# Shaping a minibinder against a bacterial acylphosphatase

A phenylalanine projects from a loop of this bacterial acylphosphatase, and the starting binder, a 68-residue minibinder with three helices, was arranged around it. Every structure and outcome described here came from computation, and none was measured.

Target sequence: MITRFRLHIQGKVQGVFYRKSAQIHALSLNLKGWVRNLPDGSVEAEIEGDPEACQAMIQWCRQGPPMAQIRDVAVEEIPVCGDTQFIVRK

Starting binder: EDELDDDDKDEVREILEQYSSEQLRRILNYYYRLYERLIKNGRFSRIAYDFYIFFRREALRRLRERQQ

A model of the two together, with the target as the first chain:
């Protein structure tokens, strides 16, 4: 079974290696999707894969790398897309 | 050979420039433990390796410069 989620991460989350750390963690969990910075200072991601791996990734997103300050992580389940990689979107 | 592009490298340099020595030591420890865990579990990637090696080199250089 494969699930997909959209994440919206708010806080001090840009300029703290959030996107690169997210990519590394997602790859370690065999997840597909992407992560990007938004113009308002937040981070957006979509993650796709095994349900347990998705939940582990969501928990990591609530922590972030050490210099991040997470205020909120909004999570929405969305339809599977069939991504084959996990990339940092420009 | 390097999975890091120039934008990634520029981001590393930009961020590390802003960090104090204490912050550099803290983030070095974080990525060292992360990298060690990924190797132990057989889950590291070339992306993780290339990032860690470049990041570590840049962070240690800055710490060494500040000790002079």
């Amino acid at each position: 079974m494969i699930t997909r989620f959209r994440l919206h991460i708010q806080g001090k989350v840009q300029g703290v290696f959030y996107r690169k750390s997210a990519q590394i963690h997602a790859l370690s969990l065999n997840l597909k999707g992407w992560v990007r910075n938004l113009p308002d200072g937040s981070v957006e991601a979509e993650i796709e894969g095994d349900p347990e791996a998705c939940q582990a990734m969501i928990q990591w997103c609530r922590q972030g790398p050490p210099m991040a300050q997470i205020r909120d992580v909004a999570v929405e389940e969305i339809p599977v897309c069939g991504d084959t990689q996990f990339i940092v979107r420009k | 050979e390097d999975e890091l592009d120039d934008d990634d490298k520029d981001e590393v340099r930009e961020i590390l420039e802003q960090y104090s020595s204490e912050q550099l030591r803290r983030i070095l420890n974080y990525y060292y433990r992360l990298y060690e865990r990924l190797i132990k579990n057989g889950r590291f990637s070339r992306i993780a390796y290339d990032f860690y090696i470049f990041f570590r080199r840049e962070a240690l250089r800055r710490l060494r410069e500040r000790q002079q």

That phenylalanine, target F17, lay against binder V12, I15, L16, Y19, F51 and F55. The binder's second helix ran past target M67, P66, W60, S21 and H25, while its third covered target I24 and L27. Binder D7, D8 and E11 formed salt bridges with target K90, K20 and R19, respectively. Each trial was compared with the working design, the best up to that point.

## Trial 1: Y30->F + R43->L

Y30->F + R43->L was strongly disfavored by the calculation. In the second helix, F30 still rested on target P65 and P66 but lacked the hydroxyl that had hydrogen-bonded to target W60. Loop residue L43 touched target S28, as arginine had. Binder R26 also let go of target P66, so this end of the interface may have loosened.

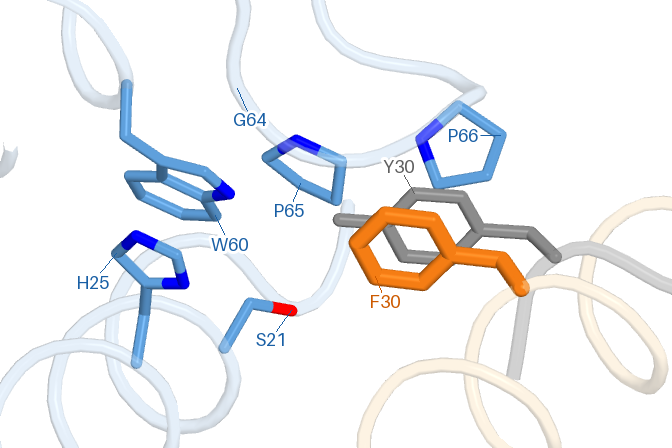
Binder Y30->F near target W60, P65 and P66, with the old side chain gray, the new one orange and target residues blue. These views use one predicted model apiece and draw its polar contacts as dashes; only those that persist from model to model count as bonds in the text.

## Trial 2: R43->L + R62->L

R43->L + R62->L underperformed in silico. Leucine 43 stayed beside target S28, and position 62, in the third helix, had no lasting target contact either way. The salt bridges to target K90 and K20 disappeared, but the local contacts did not explain why.

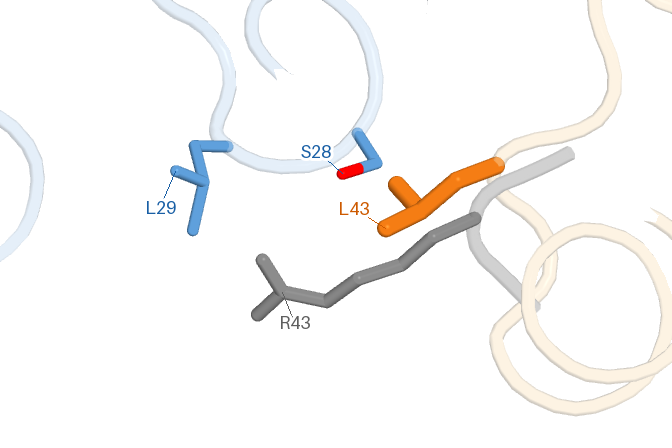
Binder R43->L beside target S28 and L29.

## Trial 3: L4->F + D7->E + S45->D

L4->F + D7->E + S45->D came out behind in the prediction. Near the binder's N-terminus, F4 reached target F17 and K20, where leucine had only grazed K20. However, E7 lost the bridge to target K90, and D45 made no stable contact. Binder I15 and L16 left target F17, suggesting that the added ring displaced useful packing.

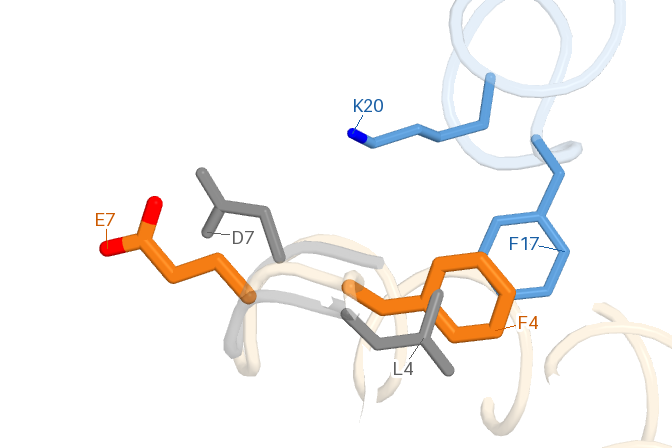
Binder L4->F + D7->E with target F17 and K20, the old binder superimposed on the new pose.

## Trial 4: L4->A + R26->Q + Y31->K

L4->A + R26->Q + Y31->K was predicted to be very harmful, leaving no reliable binding arrangement. In the second helix, R26 had contacted target P66 and M67, and Y31 had hydrogen-bonded to target S21. Lysine's charge may have been costly so near target F17, though the substitutions could not be separated.

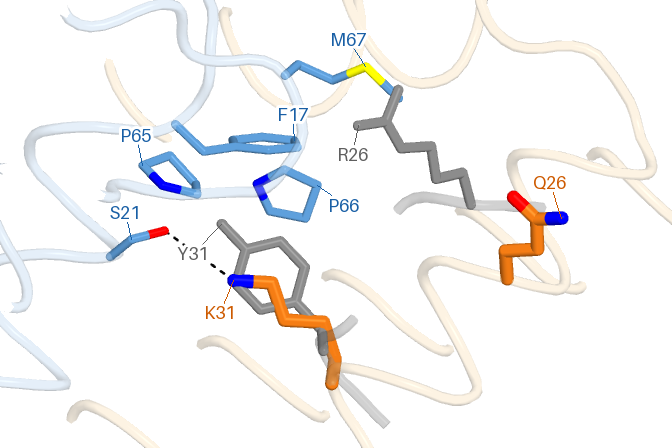
Binder Y31->K + R26->Q near target F17, S21, P66 and M67.

## Trial 5: L4->I + F51->H

With L4->I + F51->H, the design fell far behind in the prediction. I4 picked up target F17. In the third helix, the smaller, more polar H51 kept target F17 and K20 but lost I24, probably weakening the hydrophobic center. The original salt bridges broke too, although binder D8 found target R19.

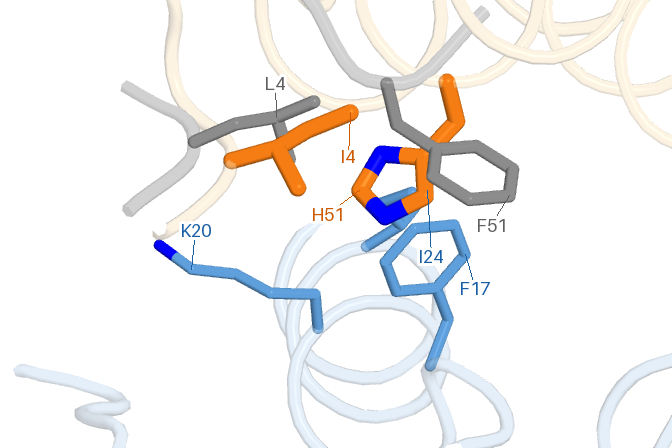
Binder F51->H + L4->I with target F17, K20 and I24, the old binder superimposed on the new pose.

## Trial 6: D5->T + Y31->F + L38->F

D5->T + Y31->F + L38->F outperformed the start in silico and became the working design. F31 traded a hydrogen bond to target S21 for contact with target F17 and I24. Further along the helix, F38 settled against target I24 and S28, which leucine had hardly reached. T5 had no stable partner. The added nonpolar contact plausibly outweighed the lost bridges to target K90 and K20.

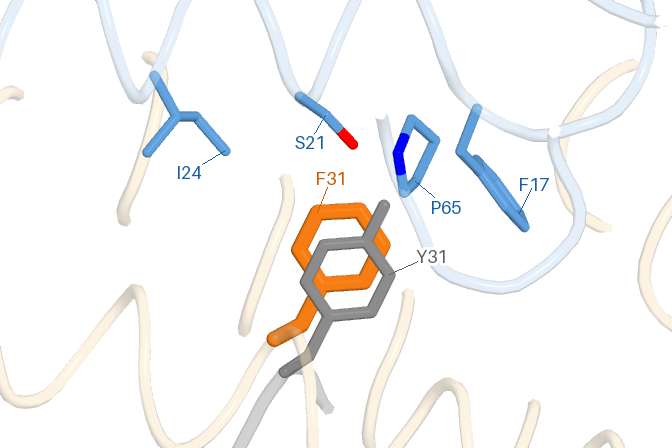
Binder Y31->F among target F17, S21, I24 and P65.

## Trial 7: Q23->I + F51->D

The calculation heavily disfavored Q23->I + F51->D and could not place the binder with confidence. Binder Q23 had lain against target M67, and F51 had spanned target F17, K20 and I24. A short, charged aspartate seemed a poor replacement for that broad nonpolar ring.

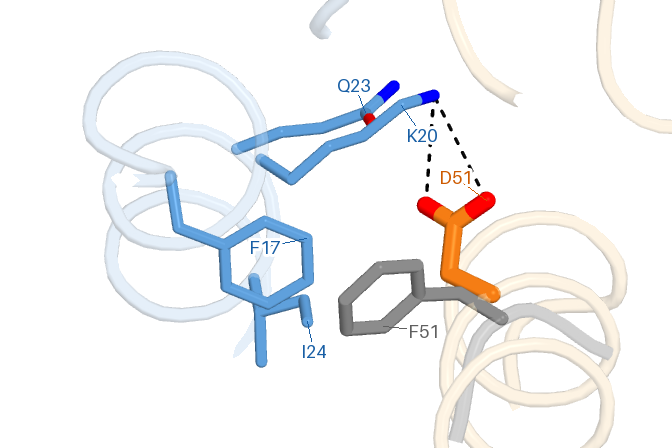
Binder F51->D facing target F17, K20 and I24.

## Trial 8: V12->L + S45->I

V12->L + S45->I was predicted to be harmful. Both larger side chains made fuller contact, L12 in the first helix with target F17, and loop residue I45 with target L27. Meanwhile, binder Y19 lost target F17 and binder I27 lost target P66, so the extra bulk may have shifted the fit.

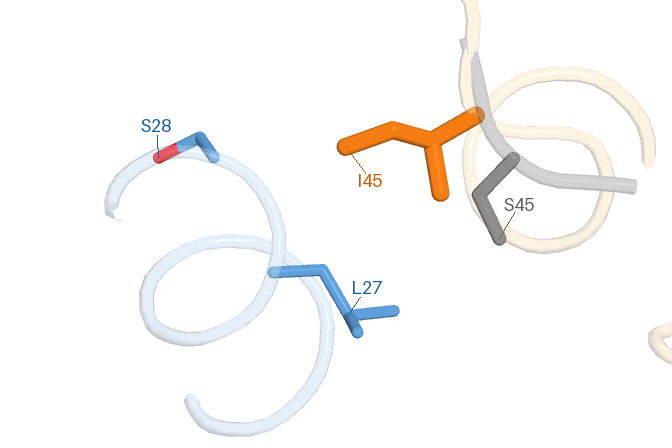
Binder S45->I beside target L27 and S28.

## Trial 9: Y30->F + R43->L

This time Y30->F + R43->L was favored by the calculation, and both substitutions were carried forward. F30 gave up hydrogen bonds to target H25 and W60, but lay against W60 while keeping target S21, P65 and P66. L43 only brushed target S28, and binder R37 gained contacts with target H25 and S28. The reversal from trial 1 showed that background mattered: perhaps F31 and F38 now held the helix well enough to make the hydroxyl dispensable.

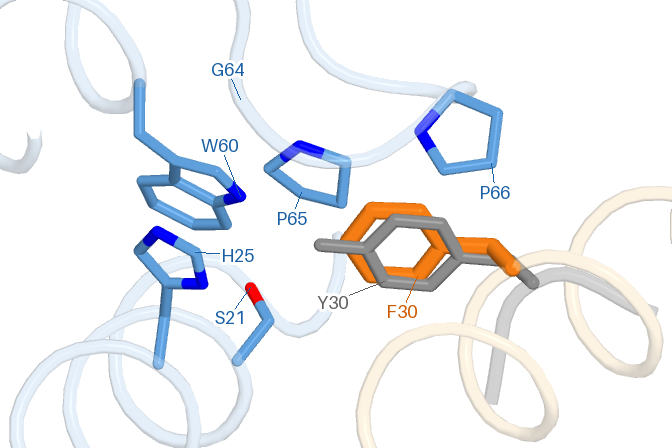
Binder Y30->F among target S21, H25, W60, P65 and P66.

## Trial 10: F31->Y + L43->A

F31->Y + L43->A underperformed by a wide margin in silico. The restored hydroxyl hydrogen-bonded to target S21 again, but the ring left target F17, as did binder I27. A43 lost only a marginal contact. Together with trial 6, this suggested that position 31 served better as a purely nonpolar ring.

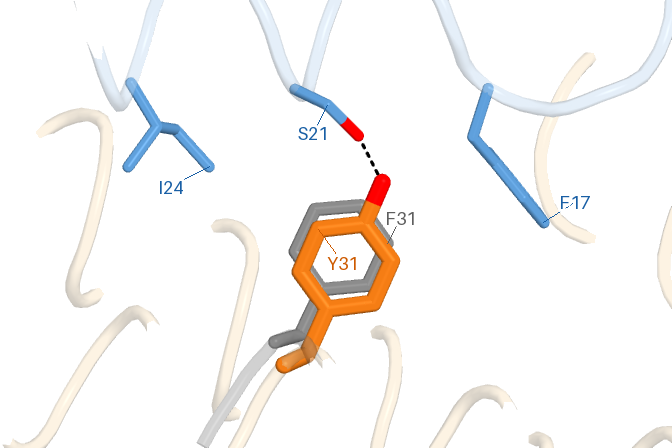
Binder F31->Y near target F17, S21 and I24.

## Trial 11: L16->V + F30->T + F55->N

L16->V + F30->T + F55->N came out far behind, with no dependable predicted complex. Binder L16 and F55 had flanked target F17, and F30 had covered target W60, P65 and P66. Every replacement was smaller, and threonine and asparagine added polarity, which likely stripped both patches at once.

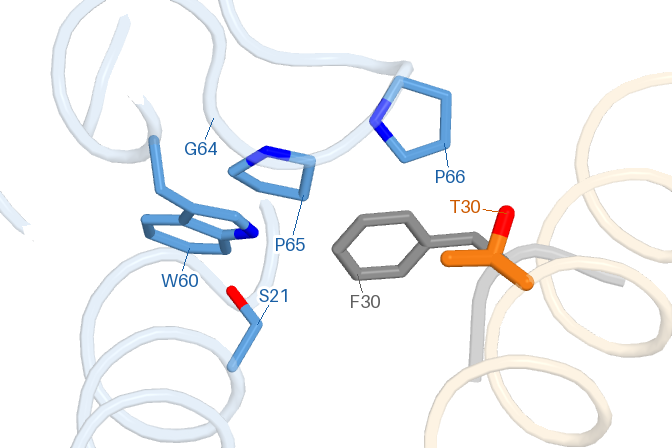
Binder F30->T near target W60, P65 and P66, the variant superimposed on the earlier pose.

## Trial 12: L43->H + F51->E

L43->H + F51->E was disfavored by the calculation. H43 hydrogen-bonded to the backbone of target L27, and E51 formed a salt bridge with target K20 while abandoning target F17 and I24. Glutamate's longer reach may have helped it where aspartate failed, but the new polar bonds apparently did not repay the lost ring.

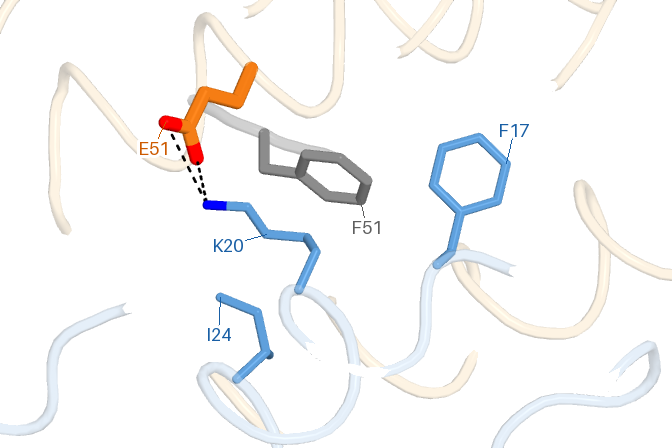
Binder F51->E facing target F17, K20 and I24.

## Trial 13: Y19->F + I27->V

Y19->F + I27->V was predicted to be harmless but brought no gain, so the working design stayed. Loop residue F19 kept target F17 and M67, and V27, in the second helix, kept target F17 and P66. Neither the hydroxyl nor the extra carbon appeared essential.

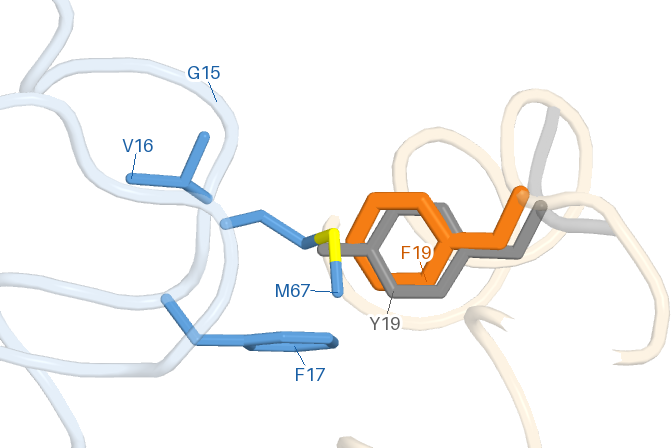
Binder Y19->F beside target F17 and M67.

## Trial 14: E11->Q + F55->L

E11->Q + F55->L came out level in the prediction and was not kept. Neutral Q11 lost the salt bridge to target R19, while L55 still met target F17. That bridge seemed expendable, and position 55 apparently did not need to be aromatic.

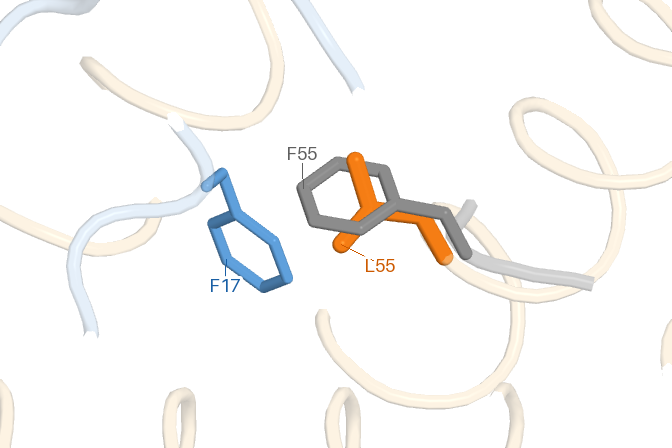
Binder F55->L beside target F17.

## Trial 15: E11->A + F31->R

For E11->A + F31->R, the predicted harm was large, and no convincing docked structure emerged. Alanine could not bridge to target R19, but trial 14 had tolerated losing that bridge. The likelier cause was arginine's charge where binder F31 had met target F17 and S21, echoing the lysine in trial 4.

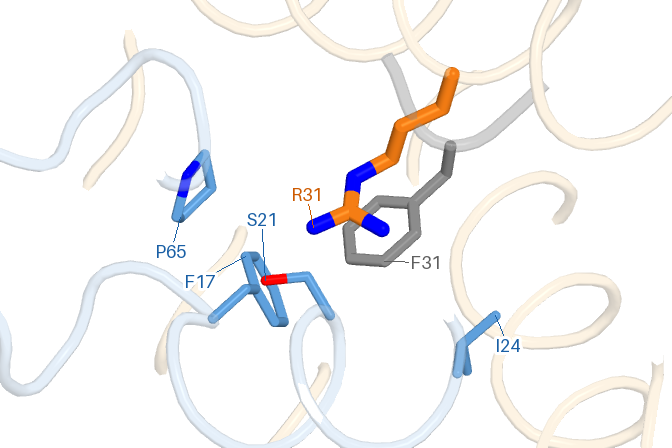
Binder F31->R near target F17, S21 and I24, the variant superimposed on the earlier pose.

## Trial 16: K9->I + I27->T

K9->I + I27->T was predicted to be helpful and joined the working design. Position 9, in the first helix, had no lasting target contact before or after. The smaller, more polar T27 kept target F17 but lost P66. The contacts did not explain the gain.

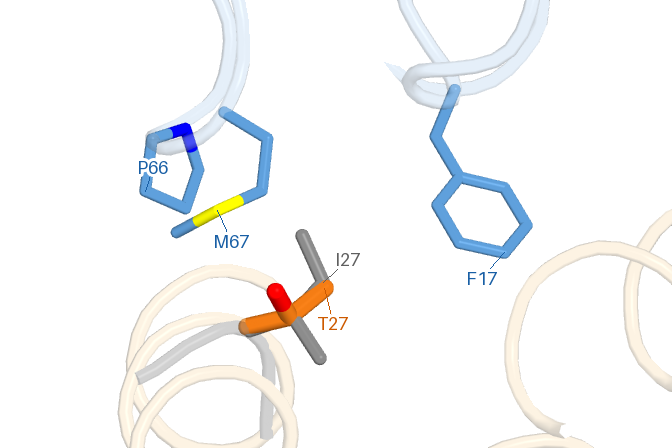
Binder I27->T near target F17, P66 and M67.

## Trial 17: D8->E + E11->W + F38->V

In silico, D8->E + E11->W + F38->V underperformed badly. E8 preserved the bridge to target K20, which had returned in the working design, and W11 exchanged the bridge to target R19 for contact with target F17. V38 reached only target S28, probably being too short to cover target I24 and L27 as phenylalanine had.

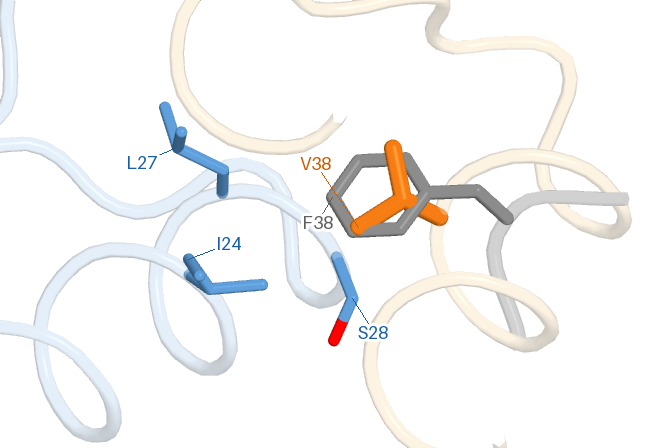
Binder F38->V facing target I24, L27 and S28.

## Trial 18: D8->E + F38->R

The calculation strongly disfavored D8->E + F38->R. E8 again bridged to target K20. R38 touched target L27 and S28 and hydrogen-bonded to the L27 backbone, but lost target I24. As with valine, uncovering I24 was a plausible cause, though the shared D8->E could not be ruled out.

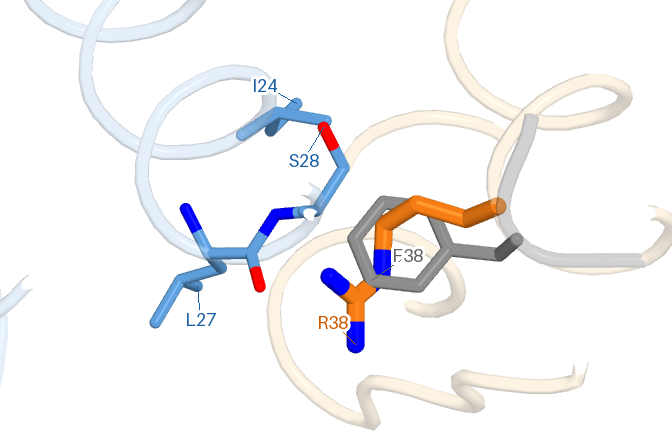
Binder F38->R facing target I24, L27 and S28.

## The resulting design

The best design came from trial 16 and carried D5->T + K9->I + I27->T + Y30->F + Y31->F + L38->F + R43->L. It came out far ahead of the start in the prediction, with a confidently modelled interface.

Final binder: EDELTDDDIDEVREILEQYSSEQLRRTLNFFYRLYERFIKNGLFSRIAYDFYIFFRREALRRLRERQQ

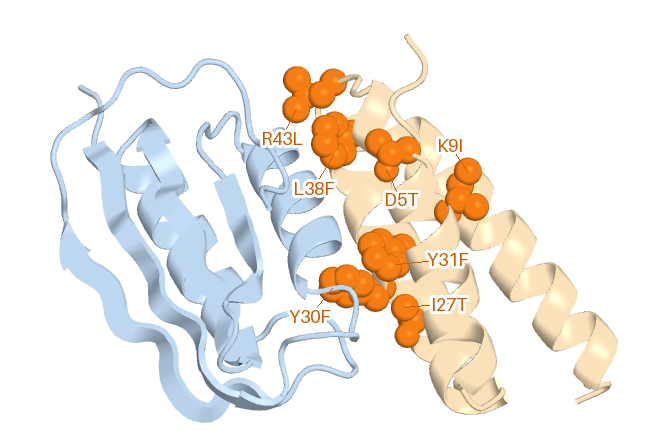
The final complex, with the target pale blue, the binder pale orange and side chains that differ from the start as orange spheres.

## What this target wants

The predictions favored continuous nonpolar cover over target F17 and I24. Phenylalanines at binder positions 31 and 51 spanned both residues, and another at 38 extended the cover to target L27 and S28. With those in place, phenylalanine at binder 30 suited target W60, P65 and P66. Binder V12, I15, L16, Y19, T27 and F55 completed the enclosure of target F17, with phenylalanine tolerated at 19, valine at 27 and leucine at 55.

Acidic binder residues 7, 8 and 11 matched the target's basic rim, although individual salt bridges seemed negotiable. The calculations argued against charged or more polar replacements at binder 31, 38 and 51, even when they gained a hydrogen bond or salt bridge, and against small side chains at 30 and 38. Because substitutions always came in groups, these preferences remained inferences, and one pair even reversed its predicted effect once its neighbors had changed.